Nanobody variants against thioredoxin

Target, thioredoxin: MVHKVAKKAEFDSILKSHERVAVDFTATWCGPCKMIGPKFEKLAEKYSSIKFIKVDVDENSETSEAHGISAMPTFKFFKNGLEVDKLVGANEGELDKRLLNLASL

Starting nanobody, numbered sequentially along the chain: QVQLVETGGGLVQPGGSLRLSCAASGFTFGKAQSGWARQVPGKGLEWVSRIHPDGTANYQDSVKGRFTISRDNAKSTVYLQMNSLKPEDTAVYYCAKFVLIDGVMRLLWGQGTQVTVSS

Folding the sequences together gives this model.
Amino acid sequence: MVHKVAKKAEFDSILKSHERVAVDFTATWCGPCKMIGPKFEKLAEKYSSIKFIKVDVDENSETSEAHGISAMPTFKFFKNGLEVDKLVGANEGELDKRLLNLASL
Amino acid sequence: QVQLVETGGGLVQPGGSLRLSCAASGFTFGKAQSGWARQVPGKGLEWVSRIHPDGTANYQDSVKGRFTISRDNAKSTVYLQMNSLKPEDTAVYYCAKFVLIDGVMRLLWGQGTQVTVSS
């Protein structure tokens, strides 16, 4: 189950407390986001070493602004609190590849 | 080709009012998030106001009570009513809207409209 992070303070805390984090930046009115969301949930089961979270850009605008979100879906991948990769667009194959790489870092 | 066009800028005295409009041309989306940002001389770009799909609006503290964002979804137009204008409101104002392009919801920016508040 992918946790929706509603506040920037919680987002920042998760980056500090987890070695690997994958983030889905999304919105309820974003069609492509709705299509890829269930696949991100399924991939969370495959990659147990990665903390999966999502941020709704309307609900948590402070976080989305801090991370420069200007397109959706945007996936960001963090190792030890630092962004190491980014994927824009609803491409399941690319998402899986980026997660596999993050898991091996 | 989707394009955002701002209108309504100009020169106004302190205490005056202006209404900015932002219309989409070529293609429109319904209730995606829209907003206004401004480029104040000597400062970076800053958000002024946003309007969310459910109609909820957010405002920068310095404009609360003076500025009102609104939206007409049928016309794909976003407005910024600016009252009690101050010299520090002088800036280029840009509208921004999320638009679906090639399967990605992207934030598009207009070209900007100048607002000058001066005696």

Every structure and binding effect described here is computed rather than measured.

1. F98W with V104I, both in CDR3, is predicted to improve binding over the starting nanobody. Phe98 lies against the target's Trp29, Ser70 and Met72, and the larger tryptophan also reaches Ile69 and Ala71. Val104 only grazes thioredoxin, whereas the longer Ile104 settles on target Val88 and Gly89. Either gain in packing could be responsible. This mutant becomes the parent, the design that further swaps are made on and compared with.

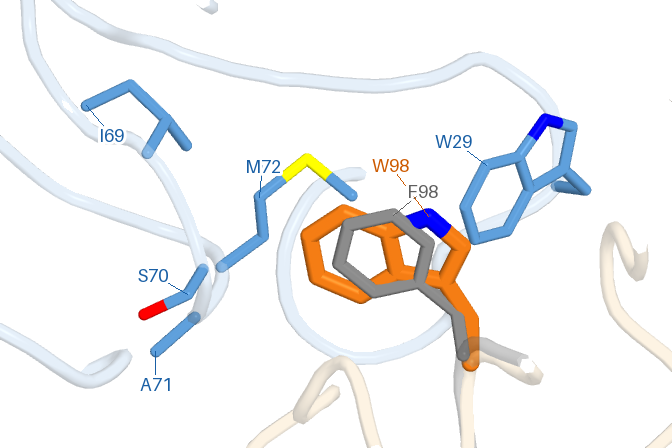
F98W beside target Trp29 and Ile69 to Met72, with the old side chain gray, the new one orange and target residues blue. Only one of the repeated predictions is pictured each time, with dashes for its possible hydrogen bonds; the text goes by what most predictions agree on, which may be fewer bonds.

2. W98I with I104Q is predicted to impair binding severely. The parent's Trp98 and Ile104 cover target patches around Trp29 and Val88, but the mutant cannot be placed reliably. Losing an aromatic ring and making a hydrophobic contact polar are both plausible causes.

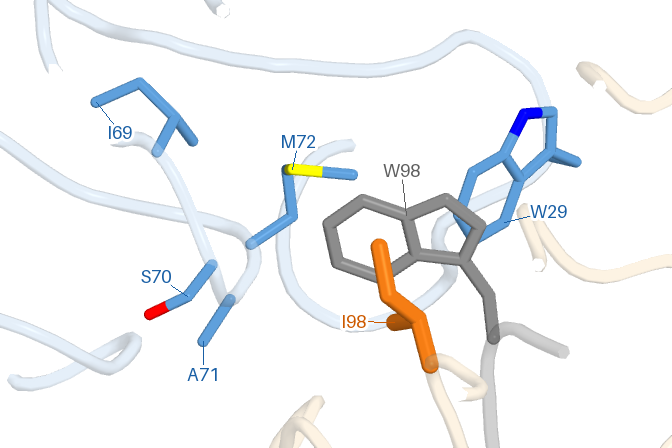
W98I with target Trp29 and Ile69 to Met72.

3. M105I and R106M, neighbors in CDR3, greatly impair predicted binding. Met105 fits against target Trp29, Cys30 and Met72 and makes a backbone hydrogen bond with Met72, while Arg106 hardly meets the target. The mutant has no trustworthy bound structure, so it is only an inference that branched isoleucine fits poorly where flexible methionine sat.

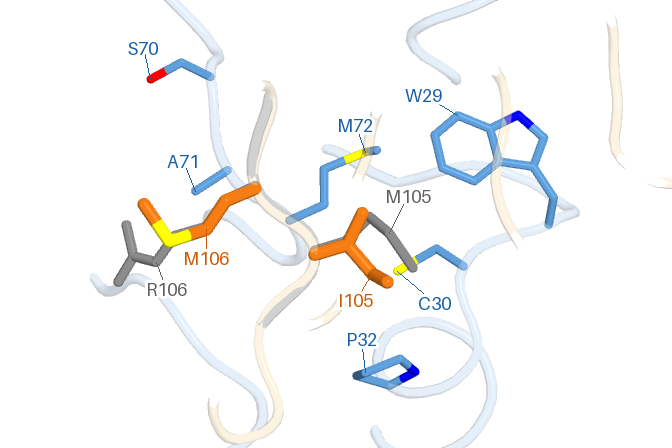
M105I and R106M near target Trp29, Cys30, Pro32 and Ser70 to Met72.

4. R50Y, a single swap in CDR2, is predicted to impair binding sharply. Arg50 forms a salt bridge with Glu65 on a target helix, and tyrosine finds no lasting contact in its place. The nanobody's Gln33 also loses its hydrogen bond to target Asp58. The charge pair probably helps hold this side of the interface in position.

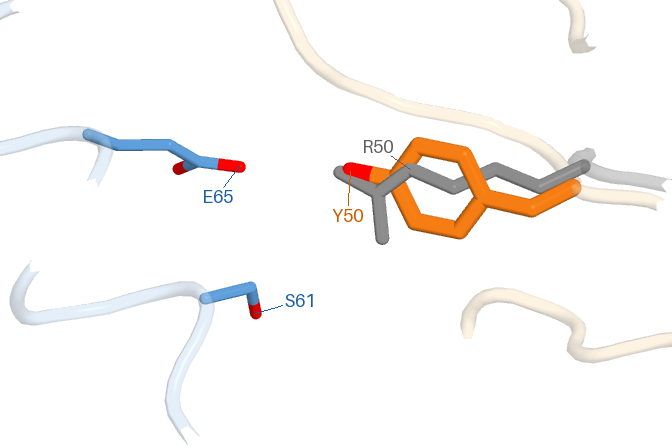
R50Y with target Ser61 and Glu65.

5. A32T, in CDR1, is predicted to improve binding. Alanine and threonine both rest against target Trp29, and the nanobody's Ile104 gives up its contact with target Gly89, so the contacts do not explain the gain. A slightly larger side chain may simply fit the ring more snugly. Thr32 joins Trp98 and Ile104 in the parent.

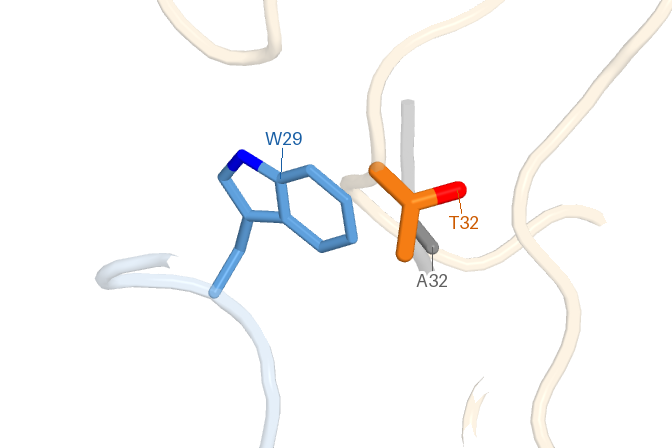
A32T next to target Trp29.

6. Pairing Q33W with W98F is predicted to impair binding. In CDR1, Gln33 touches target Trp29 and hydrogen bonds to Asp58, while tryptophan keeps only the packing. Phe98 retains target Trp29, Ser70 and Met72 but no longer reaches Ile69 or Ala71. The missing hydrogen bond is a reasonable suspect, though the swaps are not separated here.

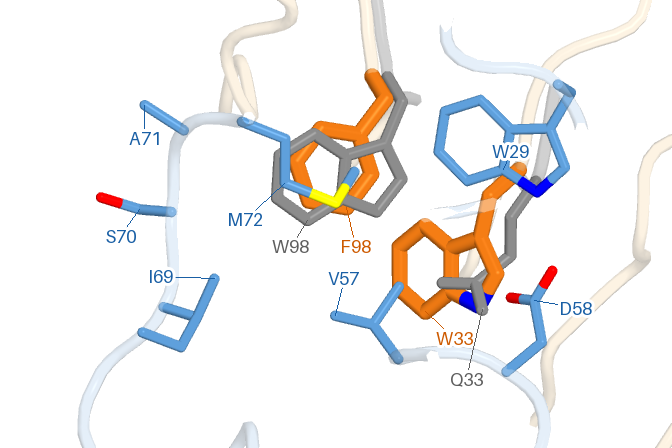
W98F and Q33W among target Trp29, Val57, Asp58 and Ile69 to Met72.

7. Q33Y with P53A also impairs predicted binding. Tyr33 lies against target Trp29 and Asp58 without glutamine's hydrogen bond, and Ala53 in CDR2 touches Trp29 as proline did. The nanobody's framework residue Trp47 comes away from target Glu65. Packing alone may be a poor substitute for a polar partner beside a carboxylate.

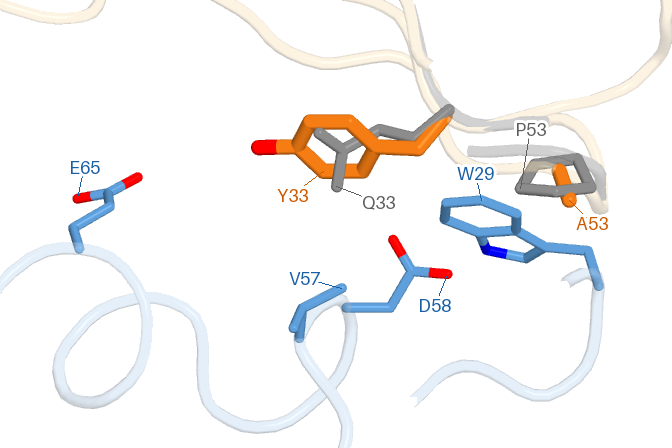
Q33Y and P53A with target Trp29, Val57, Asp58 and Glu65.

8. Q33R with H52G leaves predicted binding essentially unchanged. Arg33 stays on target Trp29 and forms a salt bridge with Asp58. Meanwhile, glycine gives up the packing and hydrogen bond that the nanobody's His52 made with the same aspartate. A gain and a loss may be cancelling, and the parent is kept.

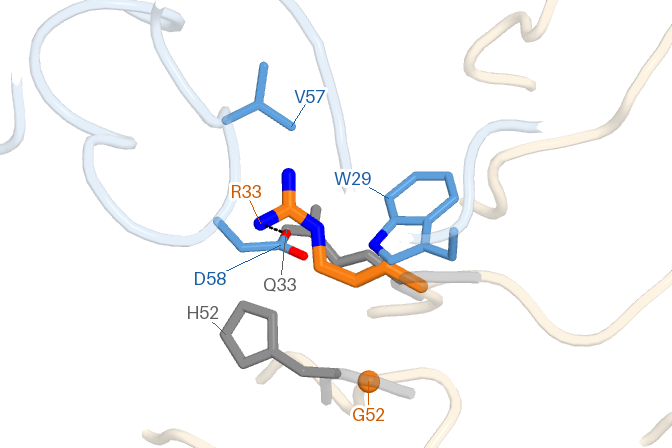
Q33R and H52G near target Trp29, Val57 and Asp58.

9. P53R plus L107Y is predicted to impair binding heavily. Locally, little changes: Arg53 still meets target Trp29, and Tyr107 in CDR3 keeps leucine's packing and backbone hydrogen bond with target Ser70. Elsewhere, Gln33 loses target Trp29 and Asp58 and Trp47 loses target Glu65, although Ile104 regains target Gly89. The added bulk may nudge the nanobody away from its acidic partners.

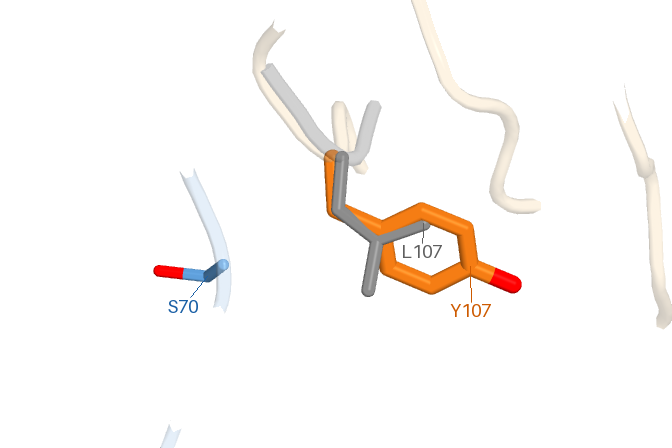
L107Y beside target Ser70.

10. P53L and W98Y together are predicted to impair binding. Leu53 keeps proline's contact with target Trp29. Tyr98 holds on to target Trp29, Ser70 and Met72, trading the packing against Ile69 and Ala71 for a hydrogen bond to the Ile69 backbone. No clear cause emerges, though leucine's size or the cost of burying a hydroxyl could contribute.

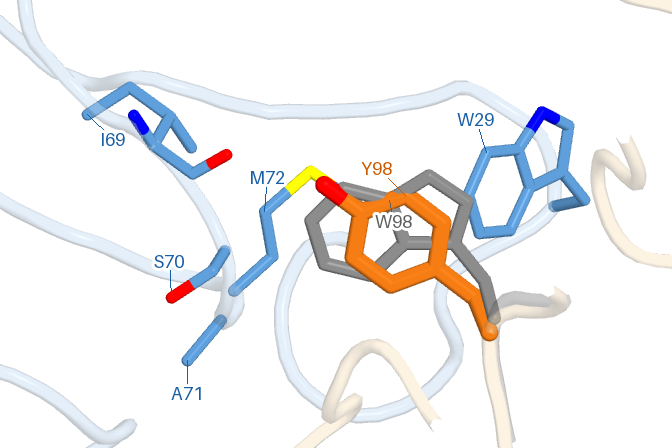
W98Y with target Trp29 and Ile69 to Met72.

11. R50H with P53G strongly impairs predicted binding. The nanobody sits differently on thioredoxin: the salt bridge to target Glu65 is gone, His50 lands on target Pro32, and Gly53 has no stable contact where proline met Trp29. Given mutant 4, losing Arg50 is the likelier cause, and glycine's own effect cannot be read here.

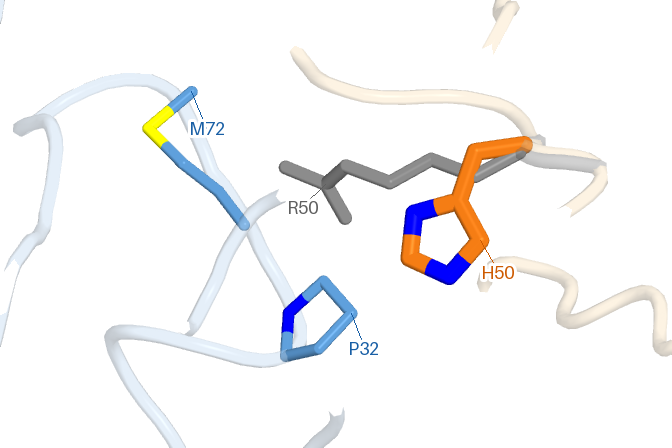
R50H near target Pro32 and Met72, with the parent laid onto the mutant's pose.

12. Q33Y combined with P53T is predicted to impair binding. This time Tyr33 does hydrogen bond to target Asp58 while touching Trp29. However, the nanobody's residues 53 and 32 both lose target Trp29, His52 loses its hydrogen bond to target Asp58, and Trp47 leaves target Glu65. Keeping one polar contact apparently does not make up for a looser fit around it.

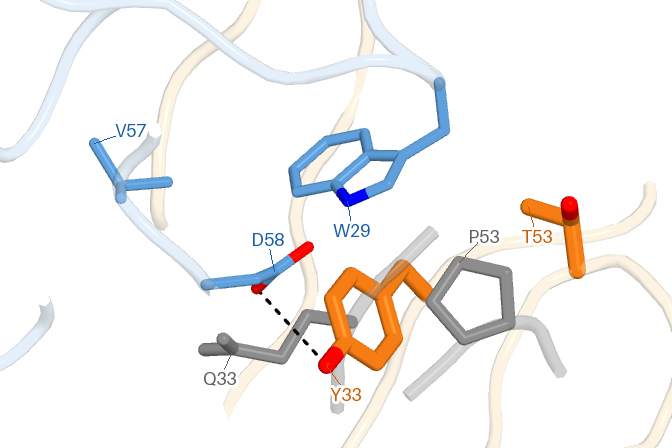
Q33Y and P53T with target Trp29, Val57 and Asp58.

13. T32M with W98D is predicted to impair binding drastically. Both parent residues lean on target Trp29, and no dependable complex emerges for the mutant. Aspartate would put a charge where an aromatic ring covered largely nonpolar surface, and methionine may be too long for position 32.

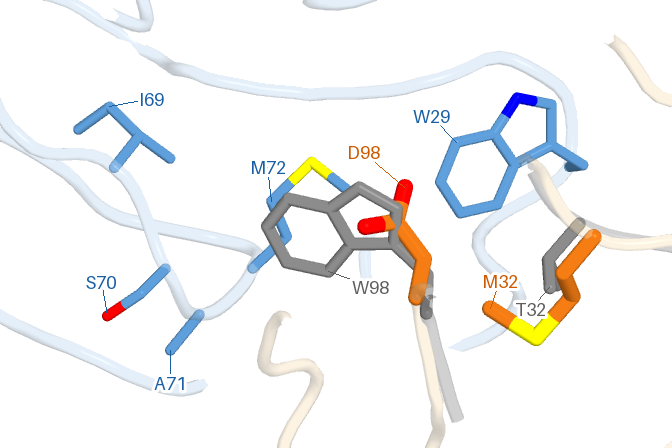
W98D and T32M laid onto the parent's pose, with target Trp29 and Ile69 to Met72.

14. P53G with W98F is predicted to improve binding. Gly53 exchanges proline's contact with target Trp29 for a backbone hydrogen bond to Asp58, and Gln33 gains one to the backbone of target Val57. The nanobody's His52 loses its own bond to Asp58. Phe98 keeps target Trp29, Ser70 and Met72 while releasing Ile69 and Ala71. Glycine has the flexibility and backbone NH that proline lacks, which may let CDR2 settle better, though neither swap is tested alone. Both pass into the parent.

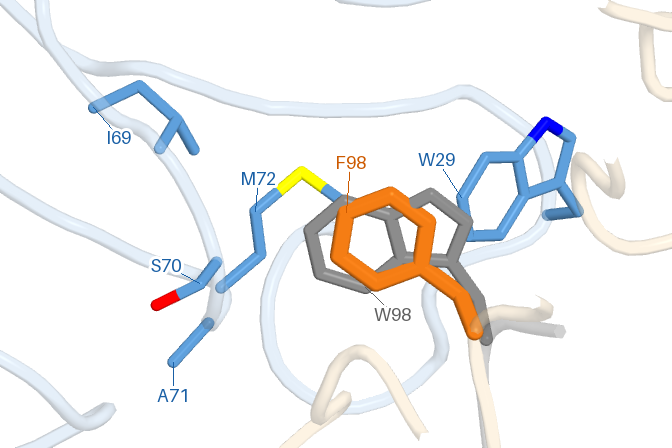
W98F beside target Trp29 and Ile69 to Met72.

15. Q33M on its own impairs predicted binding. Methionine preserves the contact with target Trp29 but cannot reproduce glutamine's hydrogen bonds to Val57 and Asp58. The nanobody's His52 recovers its bond to Asp58, evidently without compensating. Since the two side chains are similar in size, the result suggests that polarity matters here.

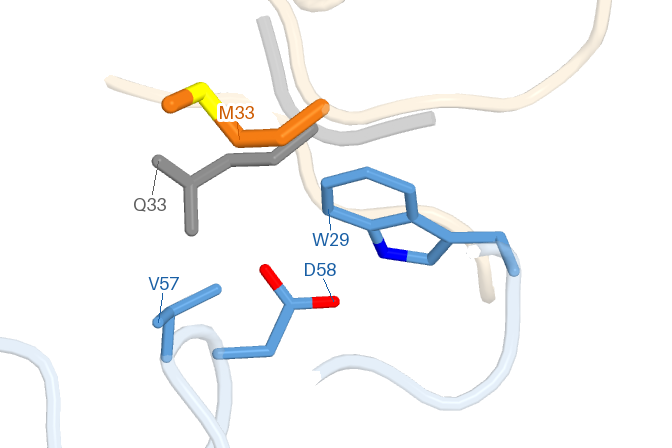
Q33M with target Trp29, Val57 and Asp58.

16. T32W with L100M is predicted to impair binding by a wide margin. In the parent, Thr32 touches target Trp29 and Leu100 of CDR3 touches target Pro32, but the mutant's placement is too uncertain to compare. Crowding by tryptophan seems more likely than harm from the milder methionine swap, although either could contribute.

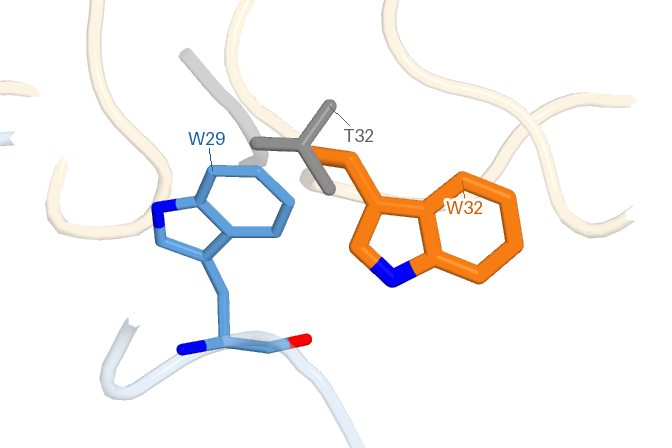
T32W next to target Trp29.

The best design overall is mutant 14: QVQLVETGGGLVQPGGSLRLSCAASGFTFGKTQSGWARQVPGKGLEWVSRIHGDGTANYQDSVKGRFTISRDNAKSTVYLQMNSLKPEDTAVYYCAKFVLIDGIMRLLWGQGTQVTVSS

It differs from the start by A32T, P53G and V104I, with position 98 back at phenylalanine. Its predicted binding is far better than the starting nanobody's, and confidence in the modelled interface is moderate.

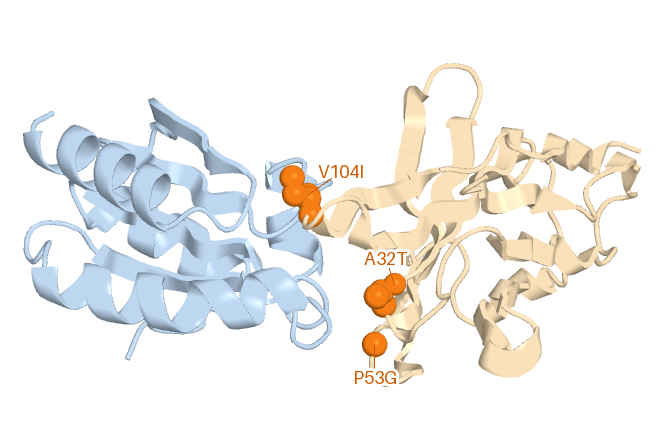
The final complex, with thioredoxin pale blue, the nanobody pale orange and the changes from the start (A32T, P53G, V104I) as orange spheres.

The predictions favor a binder that surrounds thioredoxin's Trp29 and Met72 with close packing: a small threonine at 32, an aromatic ring at 98 (phenylalanine or tryptophan) and methionine at 105. Hydrophobic Leu100 and Ile104 extend that surface to target Pro32 and Val88, while the backbones of Met105 and Leu107 hydrogen bond to target Met72 and Ser70. The CDR3 preferences rest on paired swaps, so they are less certain.

The target's acidic residues call for polar partners. The favored arrangement is Arg50 for target Glu65, and Gln33, His52 and the Gly53 backbone around target Asp58, with arginine at 33 tolerated alongside Gly52. The predictions argue most directly against replacing Arg50 or making position 33 nonpolar. The paired swaps also suggest avoiding bulky residues at 32 and 53, aromatic ones at 33, a nonaromatic one at 98 and a branched one at 105.